# Side-chain swaps in an antibody Fv against an ArsR/SmtB metalloregulator

The target is a bacterial transcription factor of the ArsR/SmtB family of metalloregulators. The site is largely helical, with a nonpolar patch of cysteine, methionine and tryptophan beside a polar, arginine-bearing helix.

Target sequence: MIYYIRIFKYIGGNKLQELLKIFKALGDETRIRLLKLLEQRELCVCELMQALDMTQSRVSRNLGILKNAGLVKDRRDGLWVHYSLNNEVEPYIKAILEMMKISCNDDKVIKADILALGKAKKIGEISNS

Starting antibody Fv: VH: QVQLQQSDAELVKPGASVKISCKASGYIDGDLVFHWVKQKPEQGLEWIGYIILYNGYTKYNEKFKGKATLTADKSSSTAYMQLNSLTSEDSAVYFCKMEGMHYWGQGTTLTVSS VL: DIVMTQSQKFMSTSLGNRVSVTCKASQNTEDDLAWFQQKPGQSPKTLIYSASKRHSGVPDRFTGSGSGTDFTLTINNVQSEDLAEYFCQQEYSAPQTFGGGTKLEIK

Computed backbone of the complex, before any changes:
Amino acid sequence: MIYYIRIFKYIGGNKLQELLKIFKALGDETRIRLLKLLEQRELCVCELMQALDMTQSRVSRNLGILKNAGLVKDRRDGLWVHYSLNNEVEPYIKAILEMMKISCNDDKVIKADILALGKAKKIGEISNS
Amino acid sequence: QVQLQQSDAELVKPGASVKISCKASGYIDGDLVFHWVKQKPEQGLEWIGYIILYNGYTKYNEKFKGKATLTADKSSSTAYMQLNSLTSEDSAVYFCKMEGMHYWGQGTTLTVSS
Amino acid sequence: DIVMTQSQKFMSTSLGNRVSVTCKASQNTEDDLAWFQQKPGQSPKTLIYSASKRHSGVPDRFTGSGSGTDFTLTINNVQSEDLAEYFCQQEYSAPQTFGGGTKLEIK
Repeated sequence: MIYYIRIFKYIGGNKLQELLKIFKALGDETRIRLLKLLEQRELCVCELMQALDMTQSRVSRNLGILKNAGLVKDRRDGLWVHYSLNNEVEPYIKAILEMMKISCNDDKVIKADILALGKAKKIGEISNS
Repeated sequence: QVQLQQSDAELVKPGASVKISCKASGYIDGDLVFHWVKQKPEQGLEWIGYIILYNGYTKYNEKFKGKATLTADKSSSTAYMQLNSLTSEDSAVYFCKMEGMHYWGQGTTLTVSS
Repeated sequence: DIVMTQSQKFMSTSLGNRVSVTCKASQNTEDDLAWFQQKPGQSPKTLIYSASKRHSGVPDRFTGSGSGTDFTLTINNVQSEDLAEYFCQQEYSAPQTFGGGTKLEIK
């Protein structure tokens, strides 16, 4: 029992700081809006800029915070970077992301963002399914 | 790393139009969003607008709507700005810059002279 | 439109000194602020982006600080090549406006 308590203290200290980083990342309206859009599909910065009517600097900076918290991942696709939710995470992070999926879906701002995403230009992309 | 090469200086008459180019080359790490900025001697910098190379989406400063038209050629990584109905007030140095990588072109001097 | 104000148009200092250039936004810009250096007859050169991140190749004697509405560019150990004009630009919302500039003179 004491051995397990000591191990949990060390892991808990690291997990406390990791959990704190995640909640700090989630404690922002713009970052929540980004996550709700990324629930729809993998998106490029250009699509997020159009959907949110925000600058590249603002979108990229906030995506960086989400990536540093382990909530999103990126991949390069030629001339631009794509972002997606990070589904390869510990169970408690996955539970947080699942809670986000059921949250705020009725919110006017979230619905407007999703509608705007549907209108975003995807020039140069042809369906490859 | 990244270089933004702008087209040569222009000397034009009032009422004409001009098209300034900005070509990106080198290692590009991020989305290509080309901004255009106007600088007159002894005056500040004015933001004109941007174009997203990948999809052609544009955003303009309201002050420059009708004056400037932004286009891009994805295949050559080149952005263009056309300035219409030129007057002496359009005489300036015009810069392109990339927001995501924060590089500036060398500038294109436009002189509108009667 | 977000108005960017650099209250000091001119600043004078000596080699080796520390100077601070300030920039104030009329509205919250979070950390979406960049600093540029421009020498006469040259294009601007980016020093700082995202309020505090140093651009590639910029000496570490240049530092950016602040958030929201109040931003500072600090130049430590001023060198002769730092004779230039310094501008801030908010990159938070269009139109992405610039400060009026601060000319640094070296005695």

All structures and effects described here come from computation, and none from experiment. Numbering runs sequentially along each chain. Antibody residues are marked VH or VL, and unmarked residues belong to the target. Each variant is built on and compared with the reference, the best design so far, which is initially the starting Fv.

## CDR-H3 and its neighbors

Variant 1 swaps D to Q at VH position 29 and G to F at VH position 100, and computed binding stays about level. VH Q29 gives up the salt bridge to R76, while VH F100 keeps the backbone hydrogen bond to Q56 and adds packing against it. The changes may offset each other, or both may matter little. The reference is unchanged.

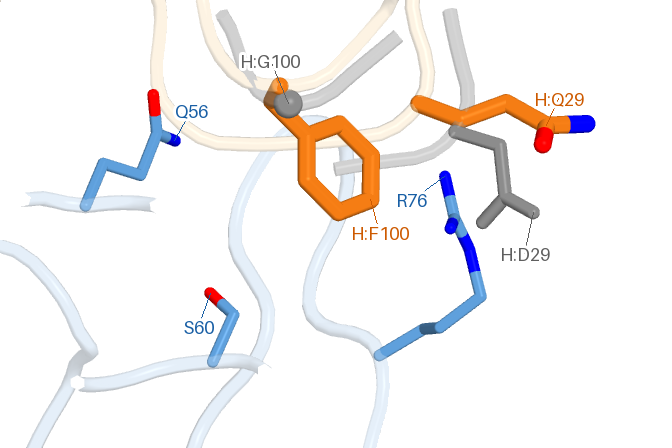
VH G to F at 100 and D to Q at 29 near Q56, S60 and R76, with old side chains gray, new ones orange and target residues blue. In every panel, a dashed line is a polar contact in that particular model; a bond that most other predictions lack is treated as absent in the text.

Variant 2, with L to K at VH position 53 and E to R at VH position 99, is less likely to bind, by the model, and is dropped. Neither residue at VH 53 makes steady contact. VH R99 still lies against Q56 and S57, but bonds to the S57 side chain instead of its backbone, and the bond from VH G100 to Q56 disappears. Added positive charge may sit poorly near a helix bearing R58 and R61.

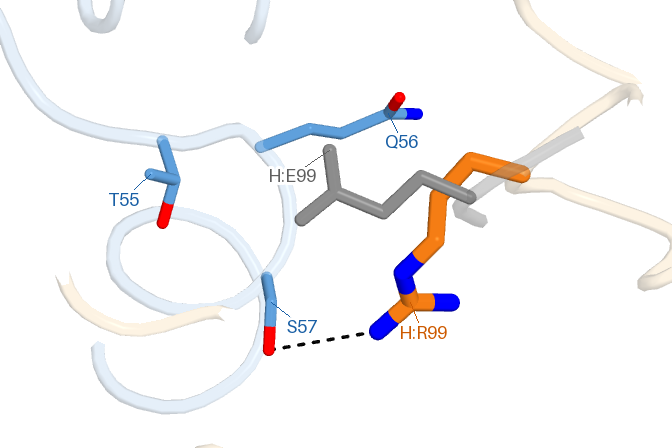
VH E to R at 99, with T55, Q56 and S57.

In variant 3, L to Y at VH position 53 and E to L at VL position 91 leave predicted affinity much the same. VH 53 again has no lasting contact. VL L91 preserves both the packing on S57 and the hydrogen bond to T55, which comes from its backbone and needs no acidic side chain. The reference stands.

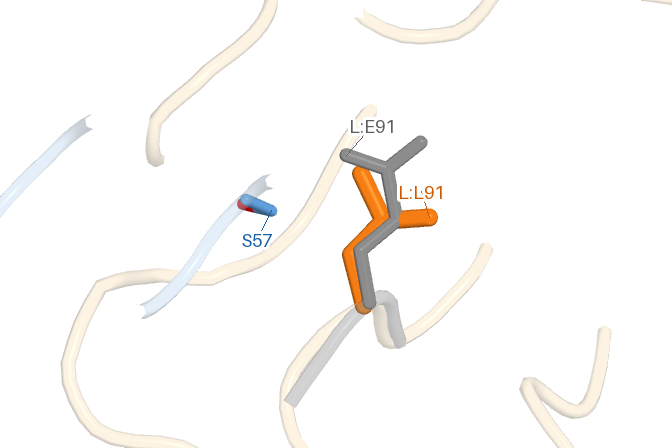
VL E to L at 91, beside S57.

Variant 4 combines D to Y at VH position 29 with E to H at VH position 99 and is computed to be neutral, so neither is kept. VH Y29 rests against R76 in place of the salt bridge. VH H99 stays against Q56 and S57 without the bond to the S57 backbone. Neither acid appears indispensable.

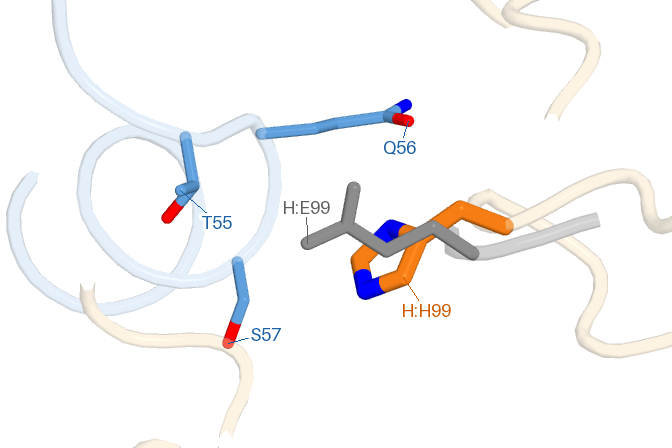
VH E to H at 99, with T55, Q56 and S57.

## CDR-H1, CDR-H2 and CDR-L3

Computed binding falls steeply in variant 5, which swaps D to I at VH position 31 and E to D at VL position 91. VH D31 packs on W80, bonds to the V81 backbone and uses its own backbone to bond to Q56. Isoleucine touches V45 and W80 but loses both bonds, and nearby VH contacts with M49, Q56 and S57 also go. VL D91 keeps the glutamate's contacts, making VH 31 the likelier cause. The variant is discarded.

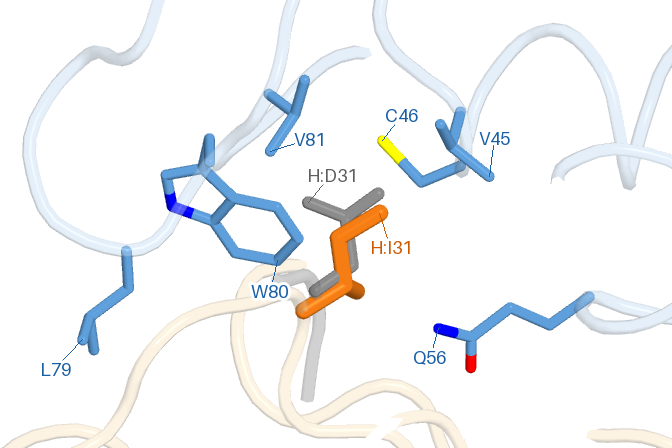
VH D to I at 31, among V45, C46, Q56, W80 and V81.

Variant 6, Y to S at VH position 50 with G to L at VH position 56, is about as likely to bind as the reference, by the model, and does not replace it. Serine loses the tyrosine's packing on M49, and VH L56 finds no steady partner where glycine grazed K121. The ring at VH 50 seems dispensable, perhaps because VH V33 and VH I52 also cover M49.

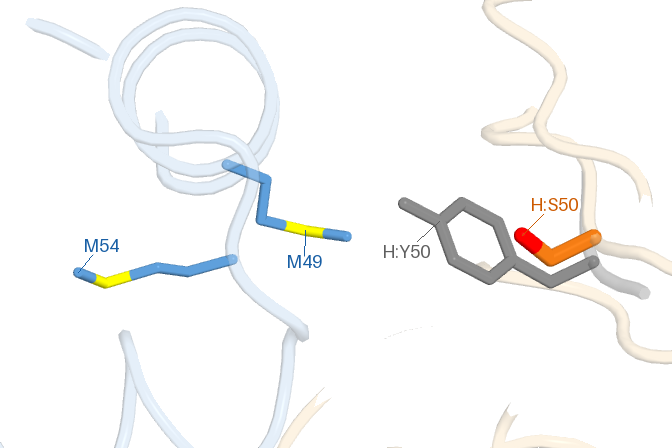
VH Y to S at 50, near M49 and M54.

Little change in affinity is expected from variant 7, which swaps Y to I at VH position 57 and Y to H at VL position 92. VH 57 shifts its packing from Q50 to K121. VL H92 still lies against R58 but loses the hydrogen bond to it, while VL E30 gains a salt bridge there. These exchanges may balance, and the reference remains.

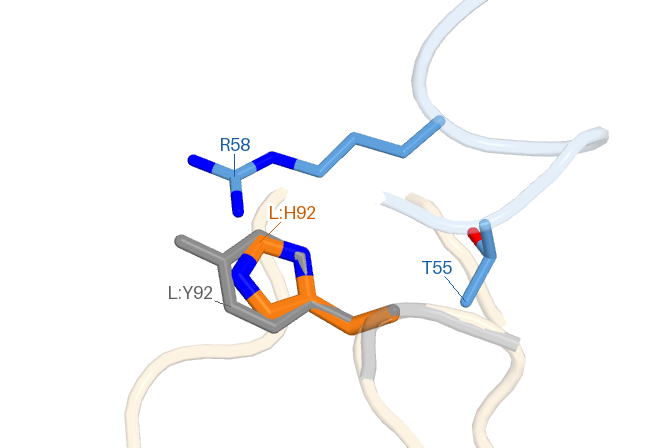
VL Y to H at 92, with T55 and R58.

Variant 8 pairs D to F at VH position 31 with S to F at VL position 93 and is computed to be unfavorable. VL 93 only brushes T55 before and after. VH F31 packs broadly on C46, M49, Q56 and W80, yet lacks both of the aspartate's hydrogen bonds. Extra nonpolar contact apparently does not repay that loss, and neither swap is retained.

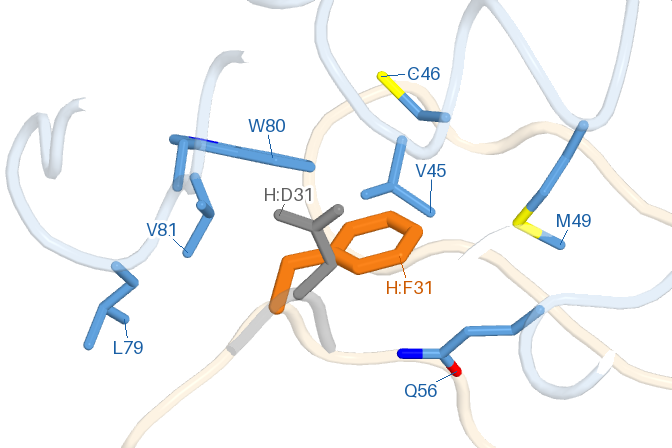
VH D to F at 31, among C46, M49, Q56, W80 and V81.

In variant 9, D to H at VH position 31 and N to E at VH position 55 are together expected to reduce affinity, and are set aside. VH H31 touches V45, C46 and W80 but, although polar, reproduces neither hydrogen bond. VH E55 loses the asparagine's bond to the K121 backbone and brings a charge against nonpolar C46 and W80. Either could be costly.

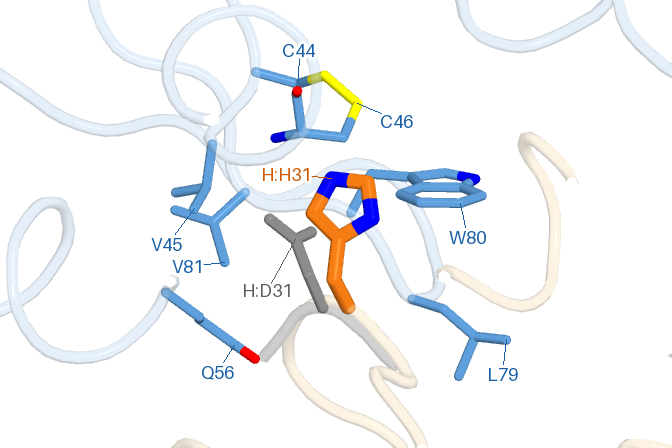
VH D to H at 31, with V45, C46, Q56, W80 and V81.

Variant 10 swaps Y to K at VH position 50 and Y to F at VH position 57, and is far less likely to bind, by the model. The tyrosines pack on M49 and Q50 respectively, but the variant cannot be placed reliably on the target, so its contacts are unknown. Since serine is tolerated at VH 50, a charge beside M49 is a more plausible problem than loss of the ring. The reference is kept.

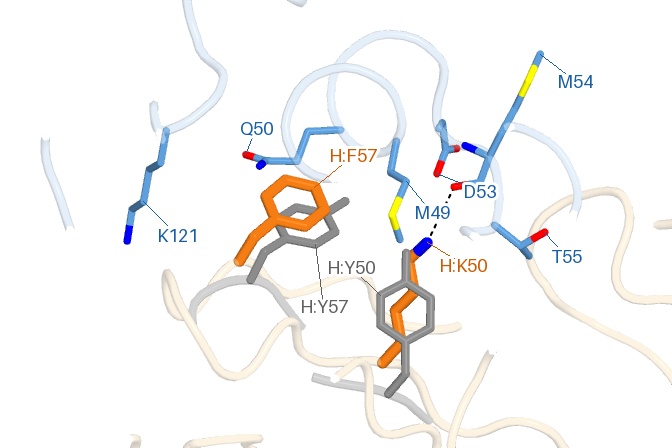
VH Y to K at 50 and Y to F at 57, with M49, Q50, D53 and K121.

With G to Q at VH position 30 and Y to F at VH position 57, variant 11 shows no clear shift in computed binding and is not adopted. VH Q30 only skims the target, as glycine does, and the neighboring salt bridge to R76 is lost. VH F57 packs on Q50 like tyrosine, which further implicates the lysine in variant 10.

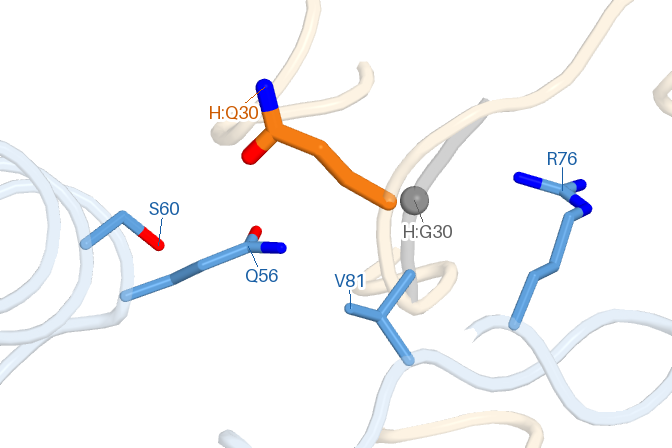
VH G to Q at 30, near Q56, S60, R76 and V81.

## The W80 patch and the helix around S57

Variant 12 swaps N to L at VH position 55 and D to F at VL position 32, and computed binding goes up. VH L55 trades the bond to the K121 backbone for packing on C46, W80, I123 and I126, nonpolar partners well suited to leucine. VL F32 gives up a hydrogen bond to S57 and a salt bridge to R61, but lies against S57, R58 and R61; aromatic rings often pack well on arginine. VL D31 now pairs with R61, and VL E30 no longer sits close to the like-charged D28. The gain cannot be divided between the swaps, and both enter the new reference.

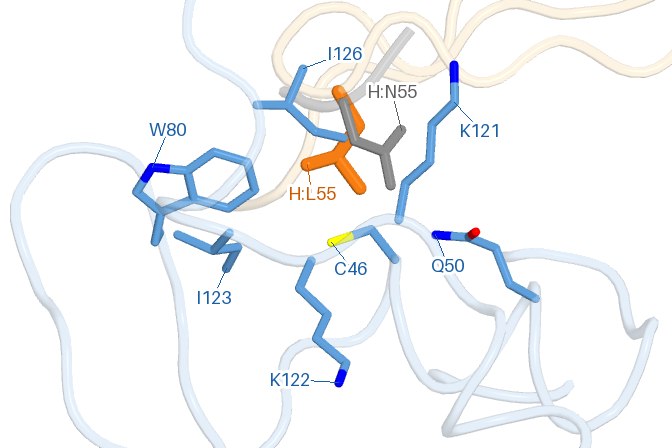
VH N to L at 55, among C46, W80, K121, I123 and I126.

Variant 13, Y to F at both VH position 57 and VL position 92, is computed to be neither favorable nor unfavorable. The rings still pack on Q50 and R58, and the backbone of VL 92 still bonds to R58. Neither hydroxyl seems to add much, and the reference keeps its tyrosines.

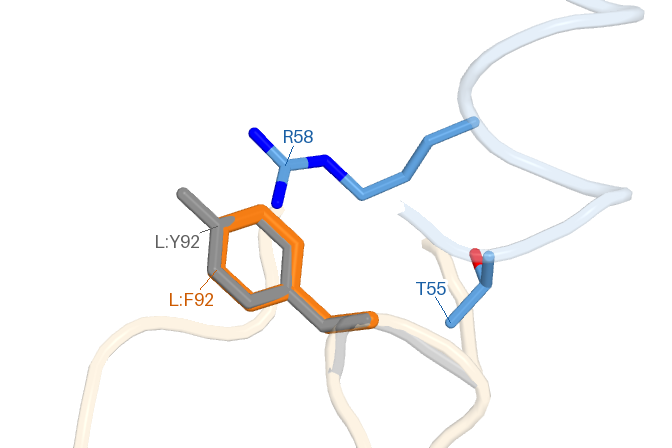
VL Y to F at 92, with T55 and R58.

In variant 14, D to G at VH position 29 and G to L at VH position 100 are together expected to enhance affinity. VH G29 abandons the R76 salt bridge, and adjacent VH G30 forms a backbone-to-backbone bond with L79, possibly through added loop flexibility. VH L100 replaces a backbone bond to Q56 with packing on Q56, S57 and S60. It may fit this helix face better than the phenylalanine of variant 1, which packs only on Q56, although the partner swaps differ. Both swaps carry forward into the reference.

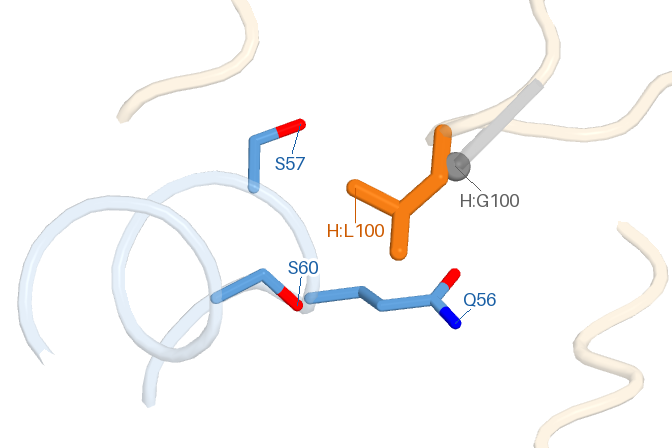
VH G to L at 100, against Q56, S57 and S60.

Computed binding goes down in variant 15, with V to I at VH position 33 and E to L at VH position 99. VH I33 keeps valine's contacts with M49 and Q56. VH L99, however, has no steady contact, whereas glutamate packs on Q56 and bonds to both the backbone and side chain of S57. VH L100 also slips off S57 and S60. A polar residue at VH 99 may help seat the loop, and the reference retains its glutamate.

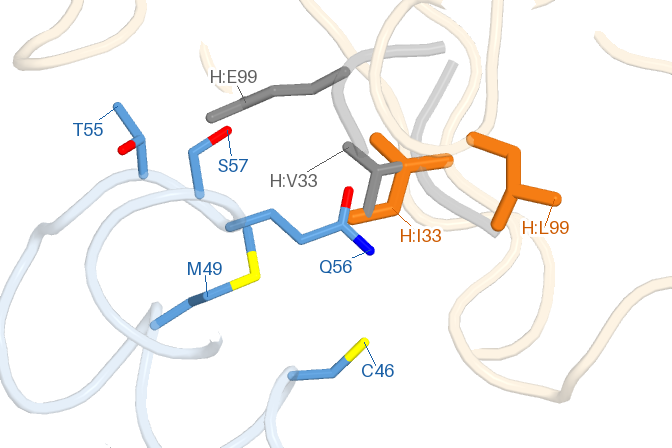
VH V to I at 33 and E to L at 99, with C46, M49, Q56 and S57.

Variant 16, G to P at VH position 29 with F to W at VL position 32, is computed to be unfavorable and is dropped. Proline grazes L79 as glycine does, and tryptophan meets the same three residues as phenylalanine. The contacts do not explain the decline, though loop stiffness or ring bulk could contribute.

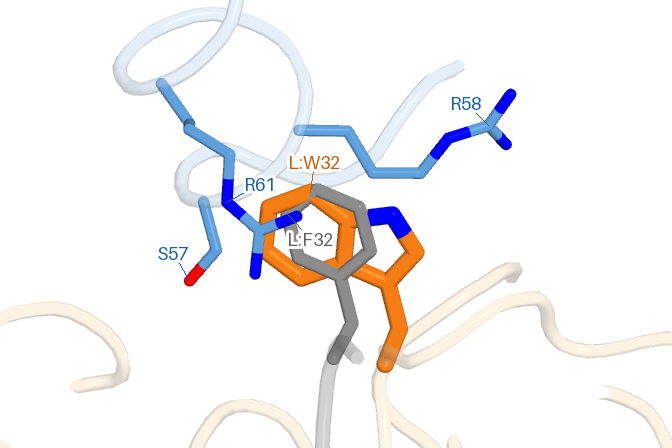
VL F to W at 32, against S57, R58 and R61.

Variant 17 swaps D to E at VH position 31 and F to D at VL position 32, and is expected to reduce affinity sharply. VH E31 keeps the bond to Q56 and adds contacts with W80 and the C46 backbone, though its extra length may strain the fit. VL D32 regains the R61 salt bridge but no longer packs on S57 or R61, and VL D31 loses its own bridge. This is consistent with a useful ring at VL 32, without isolating it. The reference holds.

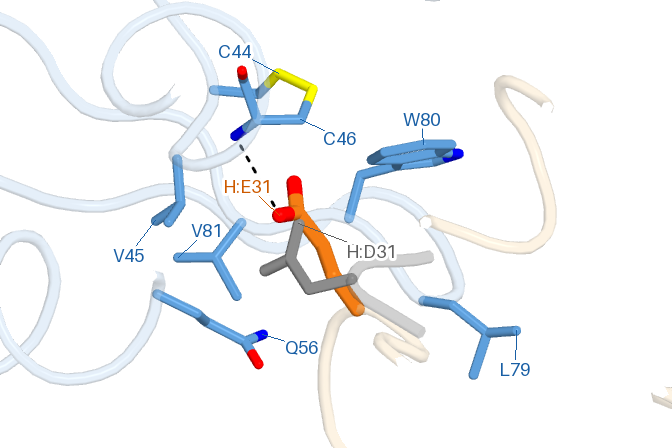
VH D to E at 31, among V45, C46, Q56, W80 and V81.

## The interface as a whole

The best design is variant 14, which carries glycine at VH 29, leucine at VH 55 and VH 100, and phenylalanine at VL 32. Its interface is modelled with confidence, and it is far more likely to bind than the starting Fv, by the model.

Final sequences: VH: QVQLQQSDAELVKPGASVKISCKASGYIGGDLVFHWVKQKPEQGLEWIGYIILYLGYTKYNEKFKGKATLTADKSSSTAYMQLNSLTSEDSAVYFCKMELMHYWGQGTTLTVSS VL: DIVMTQSQKFMSTSLGNRVSVTCKASQNTEDFLAWFQQKPGQSPKTLIYSASKRHSGVPDRFTGSGSGTDFTLTINNVQSEDLAEYFCQQEYSAPQTFGGGTKLEIK

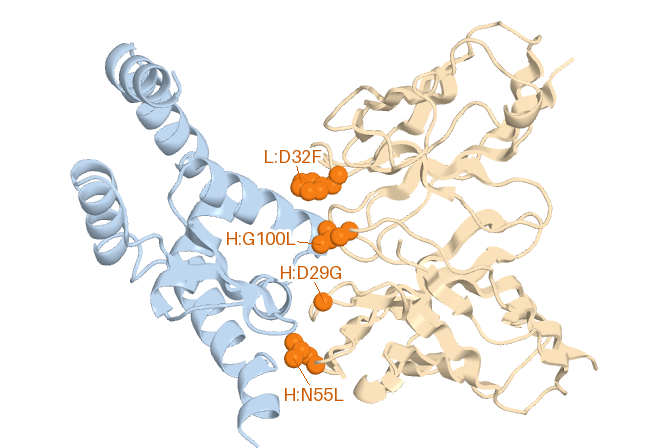
The final complex, with the target pale blue, the Fv pale orange and side chains that differ from the start as orange spheres.

The predictions favor well-fitted nonpolar side chains around a few polar anchors: leucine at VH 55 against C46 and W80, leucine at VH 100 along Q56, S57 and S60, and phenylalanine at VL 32 against R58 and R61. Glycine at VH 29 accompanies a backbone bond to L79. Because these swaps come in pairs, their individual shares remain uncertain.

The anchors to preserve are aspartate at VH 31, where every variant with a replacement has lower predicted affinity, and a polar residue facing S57 at VH 99, either glutamate or histidine. Salt bridges from VH K59 to D53 and from VL D31 to R61 flank them, whereas the one to R76 appears expendable. VH 57 and VL 92 tolerate several side chains. The predictions argue against lysine at VH 50, arginine or leucine at VH 99, and the pairing of proline at VH 29 with tryptophan at VL 32.